# A minibinder against a *Paenibacillus* MobA-like protein

The surface that the binder covers on the MobA-like NTP transferase domain-containing protein of *Paenibacillus* draws on distant parts of the chain. A stretch rich in proline and leucine near the N-terminus is joined by a segment bearing acidic residues and by one face of a C-terminal helix. The 80-residue minibinder meets this surface with its first two helices and their adjoining loops.

Target sequence: MSKRRAESGDVWALILAGGASRRMGEPKLLLPAPRGNLLQQTMHQVLAAGNVQMAVITAEGGPLRQEDTENVPAEWLTTSQAKRGLGASLAAGVRQLEARYAPAAIQIILGDQPEISPDAIRQVTEVFIQTGAKIVQARYDDRPAHPVLFAAPLFPELTKLDGDVGAKELLQQYREQIVEVKIFGNAPRDIDTPEEYARYRESAFSKI

Starting binder sequence: MRRFGEISEEFARLTVEYFVEDIERGVPFKRSQVELFLHSYYKFKGIKDVDPELRRRAERNKRRLEERYPGIVREFEREL

Predicted starting complex, target first:
């Protein structure tokens, strides 16, 4: 990190919207959510944080298109490597953002986590700006989880990722350098199965 | 069809079931959701052993969707 370069405008949230669930497939992100579809809901959580730039990376030639998110502002990135797995998509997104914008840091967010906390995104960014930490991760009551922020010095490590290996192994390697940010509540749920979507839908569309 | 690849019968049934609820409630749909419903609906029609009540609801609400979004439905069905 660099204090001279670390402002909120230099921090990006990268939403991983590539890869396929064998049970539900890529179109799952178009399933209904309160702010439109699941991807839009996740994007709106990022917008609500208010202190990051946003990018979405998805499969080149896949079913998701920028038009599916309508007027939500975000850089729309594609990769031919999405079928290789989550790690490949992450690596591709980091390479493209690095080449285009030279971010000070990138937060990783999963497109199938529409309940991700705007407060978590905001605080992870704020802690990075204040501390210059190389890795900042949300720590929920039940476990550490997304968002996970990586500062620019670690982008070479992120761009080496491939296959289904996400950032988890990299986090293990750098565990003593992780600054955790306490977030009250449970980690955001994934939506990978019909049962998980049914539970999400039941709570998300209720009048609570 | 070229927009969406193969989907499972489980996903098609799920999508039809929940979109039908939204259509019945008058929830506005985005173009992509109309397209996803139609893609799933035509897969759903081929599923054996579907609850006859769900099949009737799906057919009824597909007609409602046609009335609300006739242009999108015509475009989609032109490519079937």
């Amino acid at each position: 990190m660099s204090k001279r370069r670390a402002e909120s405008g230099d921090v990006w949230a990268l939403i991983l919207a590539g890869g396929a669930s064998r049970r539900m497939g890529e179109p799952k992100l178009l399933l209904p959510a309160p702010r439109g579809n699941l991807l839009q809901q996740t994007m709106h959580q990022v917008l609500a944080a208010g202190n990051v730039q946003m990018a979405v990376i998805t499969a080149e030639g896949g079913p998701l298109r920028q038009e599916d998110t309508e007027n939500v502002p975000a850089e729309w990135l594609t990769t031919s490597q999405a079928k290789r797995g989550l790690g490949a998509s992450l690596a591709a997104g980091v390479r493209q953002l690095e080449a285009r914008y030279a971010p000070a840091a990138i937060q990783i967010i999963l497109g199938d986590q529409p309940e991700i906390s705007p407060d978590a995104i905001r605080q992870v960014t704020e802690v990075f700006i204040q501390t210059g930490a190389k890795i900042v991760q949300a720590r929920y009551d039940d476990r550490p989880a997304h968002p996970v922020l990586f500062a620019a010095p670690l982008f070479p490590e992120l761009t080496k990722l491939d296959g289904d290996v996400g950032a988890k192994e990299l986090l293990q390697q750098y565990r003593e350098q992780i600054v955790e940010v306490k977030i009250f509540g449970n980690a955001p749920r994934d939506i990978d199965t019909p049962e998980e979507y049914a539970r999400y839908r039941e709570s998300a569309f209720s009048k609570i | 069809m070229r927009r969406f690849g193969e989907i499972s019968e489980e996903f098609a049934r799920l999508t039809v079931e929940y979109f039908v609820e939204d259509i019945e409630r008058g929830v506005p749909f985005k173009r992509s959701q109309v397209e996803l419903f139609l893609h799933s609906y035509y897969k759903f029609k081929g599923i054996k052993d579907v609850d006859p009540e769900l099949r009737r609801r799906a057919e009824r609400n597909k007609r409602r969707l046609e009335e609300r979004y006739p242009g999108i439905v015509r475009e989609f069905e032109r490519e079937l």

All structures and effects on binding are computed rather than measured, each verdict reflecting how a model rates the predicted interface. Every mutant is made from, and compared with, the best design so far, called the template. Target residues are always identified as such; all others belong to the binder.

## Helix 1 and the following loop

The first mutant combines arginine in place of Phe19, which rests against target Pro32, with valine in place of Lys30, a loop residue salt-bridged to target Glu70. Predicted binding is weaker, and the starting design remains the template. The binder cannot be placed reliably. Trading an aromatic ring for a charge beside proline may be costly, but the effects of the two mutations cannot be separated.

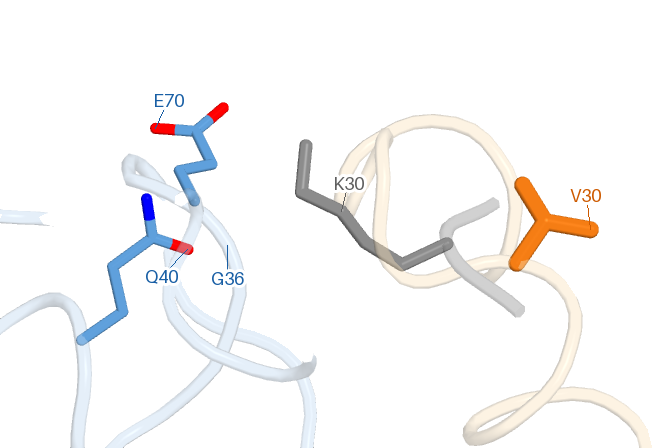
Valine (orange) in place of Lys30 (gray), with target Gly36, Gln40 and Glu70 in blue. Each close-up shows one of several predicted models, with close polar atoms joined by dashes; only those that persist from model to model count as bonds in the text.

Leucine in place of Thr15 enlarges a helix 1 residue that touches target Leu31. Predicted binding is essentially unchanged, so threonine stays. Leucine reaches the same partner, suggesting that extra nonpolar bulk finds little more to cover.

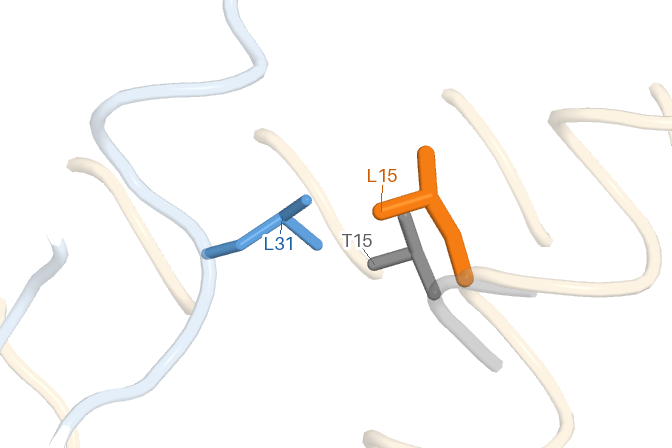
Leucine in place of Thr15, with target Leu31.

Glutamate in place of Asp22 lengthens an acid that forms a salt bridge with target Arg201. The result is weaker predicted binding. No dependable arrangement of the complex emerges, but since the charge is conserved, the added length is the likely difficulty.

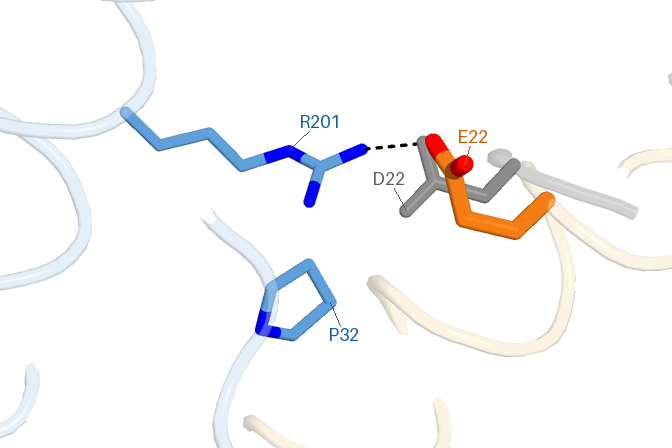
Glutamate in place of Asp22, with target Pro32 and Arg201.

Lysine in place of Asp22 reverses the charge facing target Arg201. Binding is predicted to be far weaker, and aspartate is retained. The binder's position is again uncertain; repulsion from the arginine plausibly compounds the cost of a longer side chain.

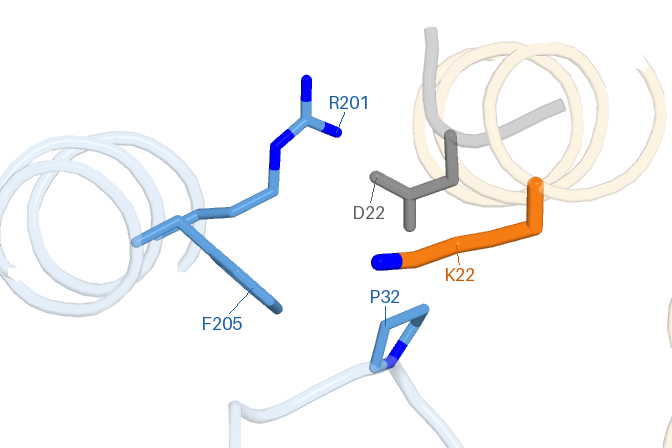
Lysine in place of Asp22, with target Pro32, Arg201 and Phe205.

Earlier in helix 1, histidine in place of Phe11 alters a ring nestled among target Met24, Pro27, Lys28 and Leu31. Predicted binding weakens. The model offers no trustworthy contacts, though a smaller, more polar ring probably suits this largely nonpolar patch less well.

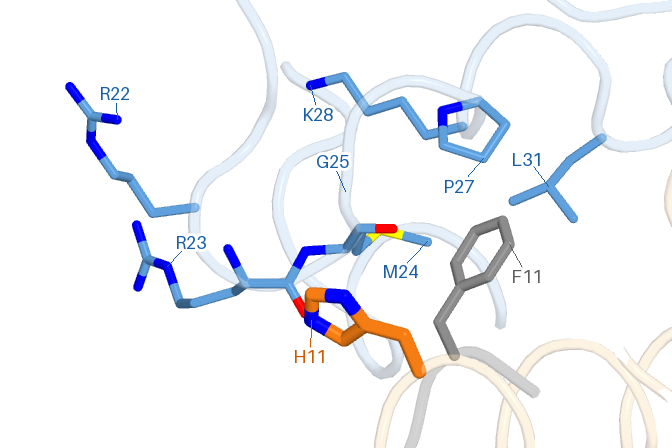
Histidine in place of Phe11, with target residues including Met24, Pro27, Lys28 and Leu31.

Serine in place of Lys30 shortens the loop residue that lies against target Glu70 and pairs with its charge. Predicted binding is far stronger, and this mutant becomes the template. Serine has no consistent partner at this stage, but Gln33 gains a hydrogen bond to the backbone of target Leu30. A small polar residue may let the start of helix 2 settle more favorably, outweighing the lost salt bridge.

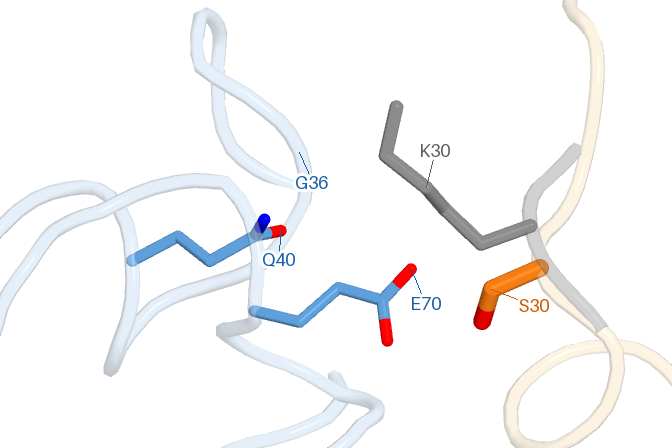
Serine in place of Lys30, with target Gly36, Gln40 and Glu70.

## Around the target's paired leucines

Proline in place of Thr15 puts a cyclic residue against target Leu31. There is no appreciable change in predicted binding, and the template keeps threonine. The contact persists, although proline lacks the amide hydrogen used in helical hydrogen bonding. With threonine, leucine and proline faring alike, the position appears permissive in the model.

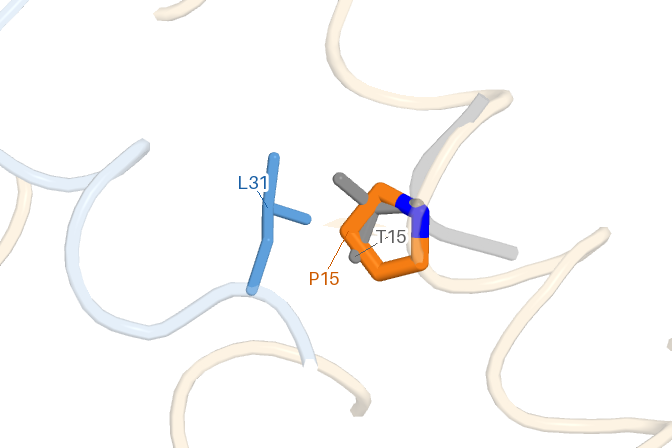
Proline in place of Thr15, with target Leu31.

On helix 2, lysine in place of Leu36 brings a charge to a hydrophobic contact with target Leu30. Far weaker predicted binding follows. The complex has no well-defined geometry, and the likely penalty is that of stripping water from a charged group against a nonpolar surface.

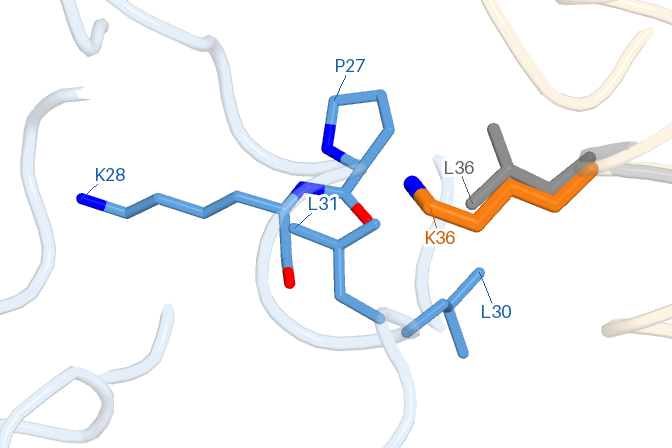
Lysine in place of Leu36, overlaid on the template's pose, with target Pro27, Lys28, Leu30 and Leu31.

Tyrosine in place of Phe11 adds a hydroxyl to the ring that meets target Met24, Pro27, Lys28 and Leu31. This mutant is predicted to bind more weakly. Tyrosine keeps only target Met24, and Thr15 parts from target Leu31. The hydroxyl may be hard to accommodate, displacing the ring and the nearby helix.

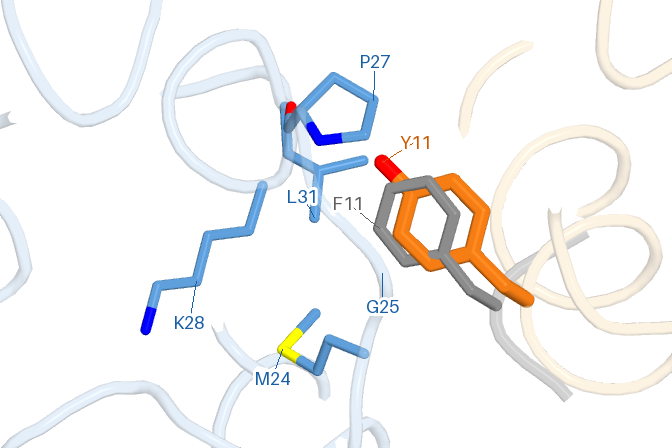
Tyrosine in place of Phe11, with target Met24, Gly25, Pro27, Lys28 and Leu31.

## The connecting loop and its flanking helices

Methionine in place of Val27 lengthens a loop residue that has no persistent contact with the target. Predicted binding is stronger, and Met27 joins Ser30 in the template. Methionine just grazes target Phe205 on the C-terminal helix. Its flexible, sulfur-containing chain suits aromatic neighbors, but so light a contact may not explain the whole gain.

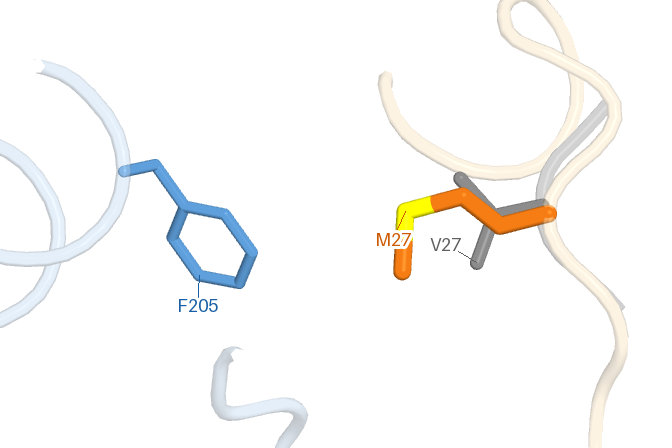
Methionine in place of Val27, with target Phe205.

Histidine in place of Gln33 changes the helix 2 residue that hydrogen-bonds to the backbone of target Leu30 and Gly36. The prediction is for weaker binding. Histidine bonds to and leans on target Gly36 but loses the bond to target Leu30. Ser32 also leaves that leucine, and Arg3 no longer rests against target Pro63. A rigid ring apparently cannot bridge the backbone sites as glutamine's amide does.

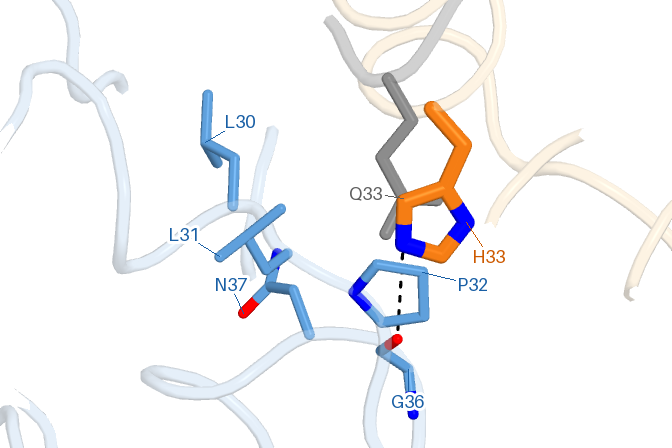
Histidine in place of Gln33, with target Leu30, Leu31, Pro32, Gly36 and Asn37.

Back on helix 1, asparagine in place of Phe11 presents a small amide where the ring touches target Met24, Pro27, Lys28 and Leu31. Predicted binding comes out weaker. Asparagine touches target Gly25 instead, while Glu10 and Leu14 lose target Pro194 and Tyr197, respectively. Arg25 gains target Phe205, and Met27 gains target Pro32 and Gly36, suggesting that the helix shifts without its aromatic anchor.

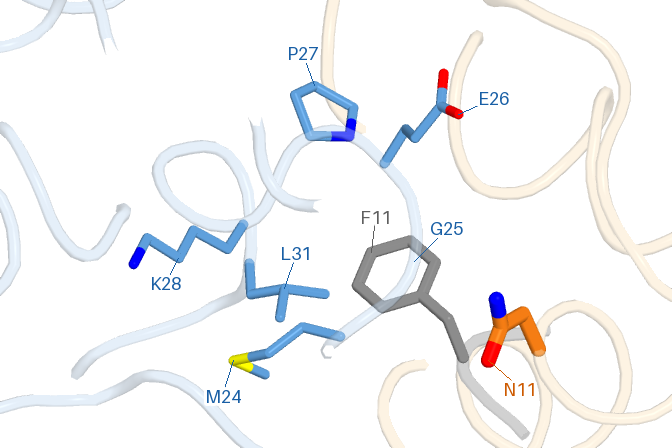
Asparagine in place of Phe11, with target residues including Met24, Gly25, Pro27 and Leu31.

Methionine in place of Phe11 offers the same patch a flexible nonpolar chain. Here predicted binding is far weaker. Methionine touches target Met24 and Pro194, while Glu10 again loses target Pro194 and Leu14 loses target Tyr197. Hydrophobicity alone seems insufficient: taken together, the replacements point to a need for phenylalanine's flat, nonpolar shape, which the template retains.

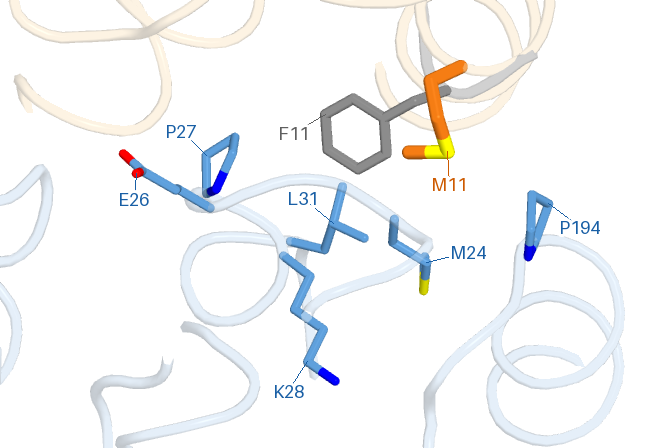
Methionine in place of Phe11, with target residues including Met24, Pro27, Leu31 and Pro194.

## The N-terminal loop and helix 2

Tyrosine in place of Phe4 modifies a loop residue lying against target Pro27, Leu30 and Pro63. Predicted binding is weaker than the template's. The ring keeps these partners, Tyr18 gains a backbone hydrogen bond to target Arg201, and Gln33 settles against target Leu30, but Arg3 loses its salt bridge to target Asp68. The hydroxyl may disturb the loop, although these mixed changes give no clear explanation.

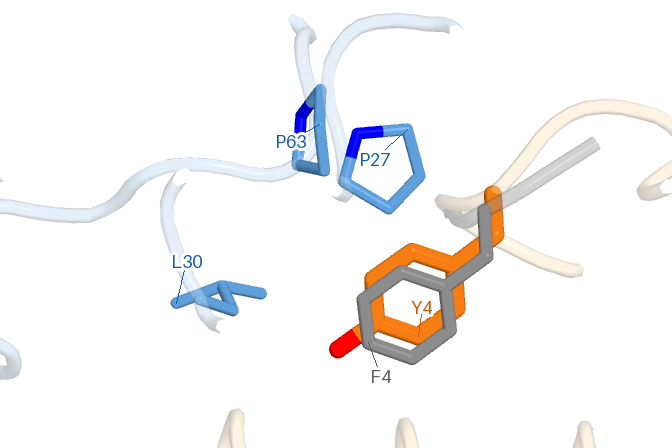
Tyrosine in place of Phe4, with target Pro27, Leu30 and Pro63.

Histidine in place of Phe4 sets a smaller ring against the same target residues. It weakens predicted binding, so phenylalanine stays. Histidine only brushes the patch and, although Gln33 gains packing against target Leu30, Arg3 loses its hold on target Pro63 and Asp68. Both replacements suggest that a wholly nonpolar ring seats this loop best.

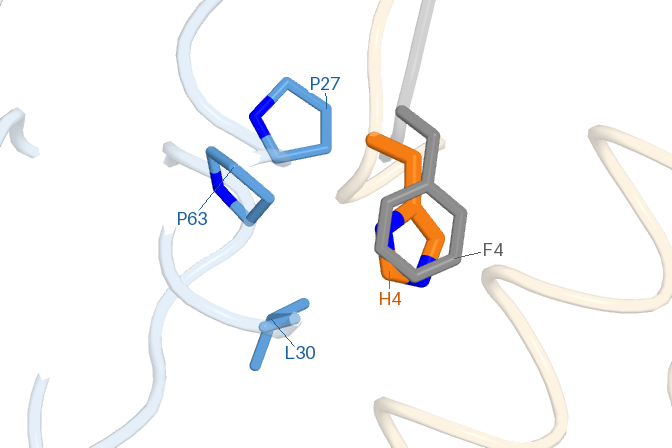
Histidine in place of Phe4, with target Pro27, Leu30 and Pro63.

Alanine in place of Leu36 trims the side chain touching target Leu30 to a methyl group. Predicted binding becomes far weaker. Alanine still reaches that leucine, while the salt bridge between Arg3 and target Asp68 disappears. Read alongside the lysine mutant, this implies that the position needs both bulk and nonpolar character.

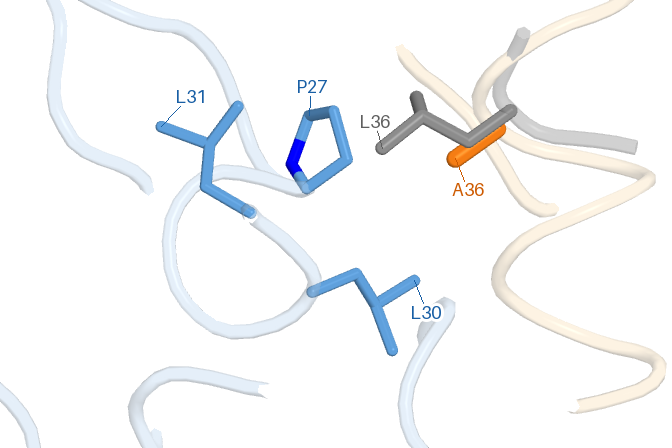
Alanine in place of Leu36, with target Pro27, Leu30 and Leu31.

Phenylalanine in place of Ser32 enlarges a helix 2 residue that touches target Leu30 and hydrogen-bonds to target Asp68. The model predicts far weaker binding, and serine is kept. No reliable placement is found. The ring cannot supply the hydrogen bond and probably crowds a closely fitting site.

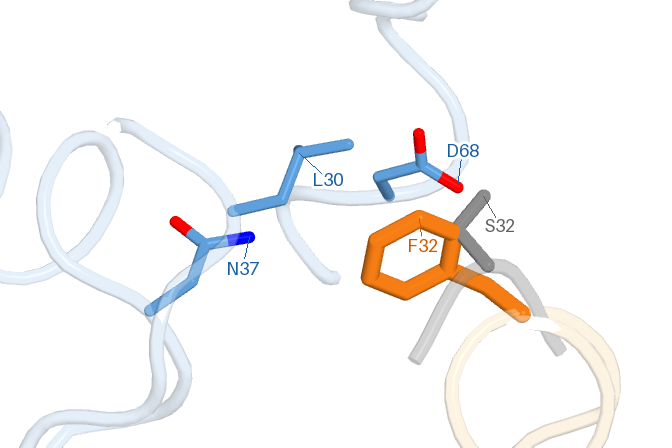
Phenylalanine in place of Ser32, with target Leu30, Asn37 and Asp68.

## Facing the target's C-terminal helix

Alanine in place of Tyr18 is combined with alanine in place of Asp22. In the template, the tyrosine lies along target Tyr197, Ala198 and Arg201, and the aspartate pairs with that arginine. Predicted binding is stronger, and both mutations are carried forward. Ala18 touches target Pro32, Tyr197 and Arg201, and Ala22 also meets target Pro32. Arg25 gains target Phe205 and escapes the like charge of target Arg201. Gln33 gains packing against target Leu30, whereas Arg3 loses its packing with target Pro63 and its salt bridge to target Asp68. Small, helix-favoring residues may allow helix 1 a closer fit, but neither mutation can be credited alone.

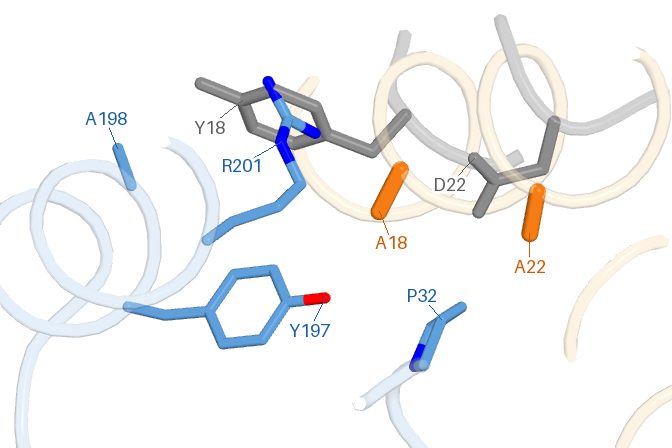
Alanine in place of both Tyr18 and Asp22, with target Pro32, Tyr197, Ala198 and Arg201.

## The interface as a whole

The best design carries Ala18, Ala22, Met27 and Ser30. Its interface is modelled with confidence, and its predicted binding is far stronger than that of the starting design.

Final binder sequence: MRRFGEISEEFARLTVEAFVEAIERGMPFSRSQVELFLHSYYKFKGIKDVDPELRRRAERNKRRLEERYPGIVREFEREL

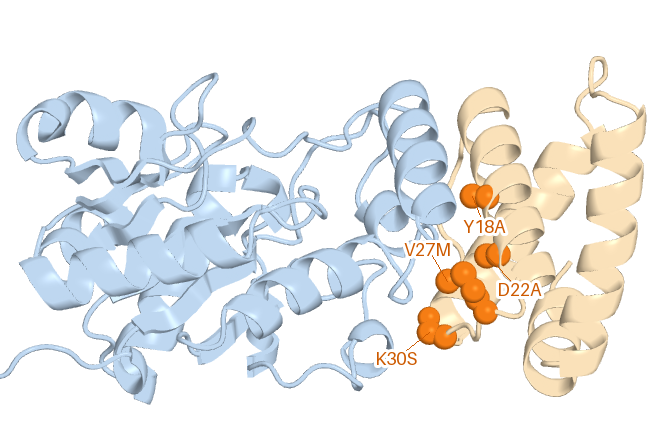
The final complex, with the target pale blue, the binder pale orange and side chains that differ from the start as orange spheres.

The predictions favor a nonpolar core made of Phe4 against target Pro27, Leu30 and Pro63, Phe11 against target Met24 and Pro27, and Leu36 against target Pro27 and Leu30. Beside it, they favor Gln33 for bonding to the target backbone and small polar residues at positions 30 and 32, where both serines hydrogen-bond to target Asp68 in the final model.

Along helix 1, the preferred arrangement has alanines at positions 18 and 22 together, with methionine at loop position 27 reaching target Phe205. Position 15 is tolerant. Leu14 against target Pro194 and Tyr197, Phe19 against target Pro32, and the salt bridge from Glu21 to target Arg201 extend the interface, though none is tested alone.

The predictions argue against polar or flexible substitutes for Phe11, more polar rings at position 4, charge or truncation at 36, bulk at 32, histidine at 33 and long charged side chains at 22. Overall, they favor a close nonpolar fit and well-placed hydrogen bonds over the preservation of every salt bridge.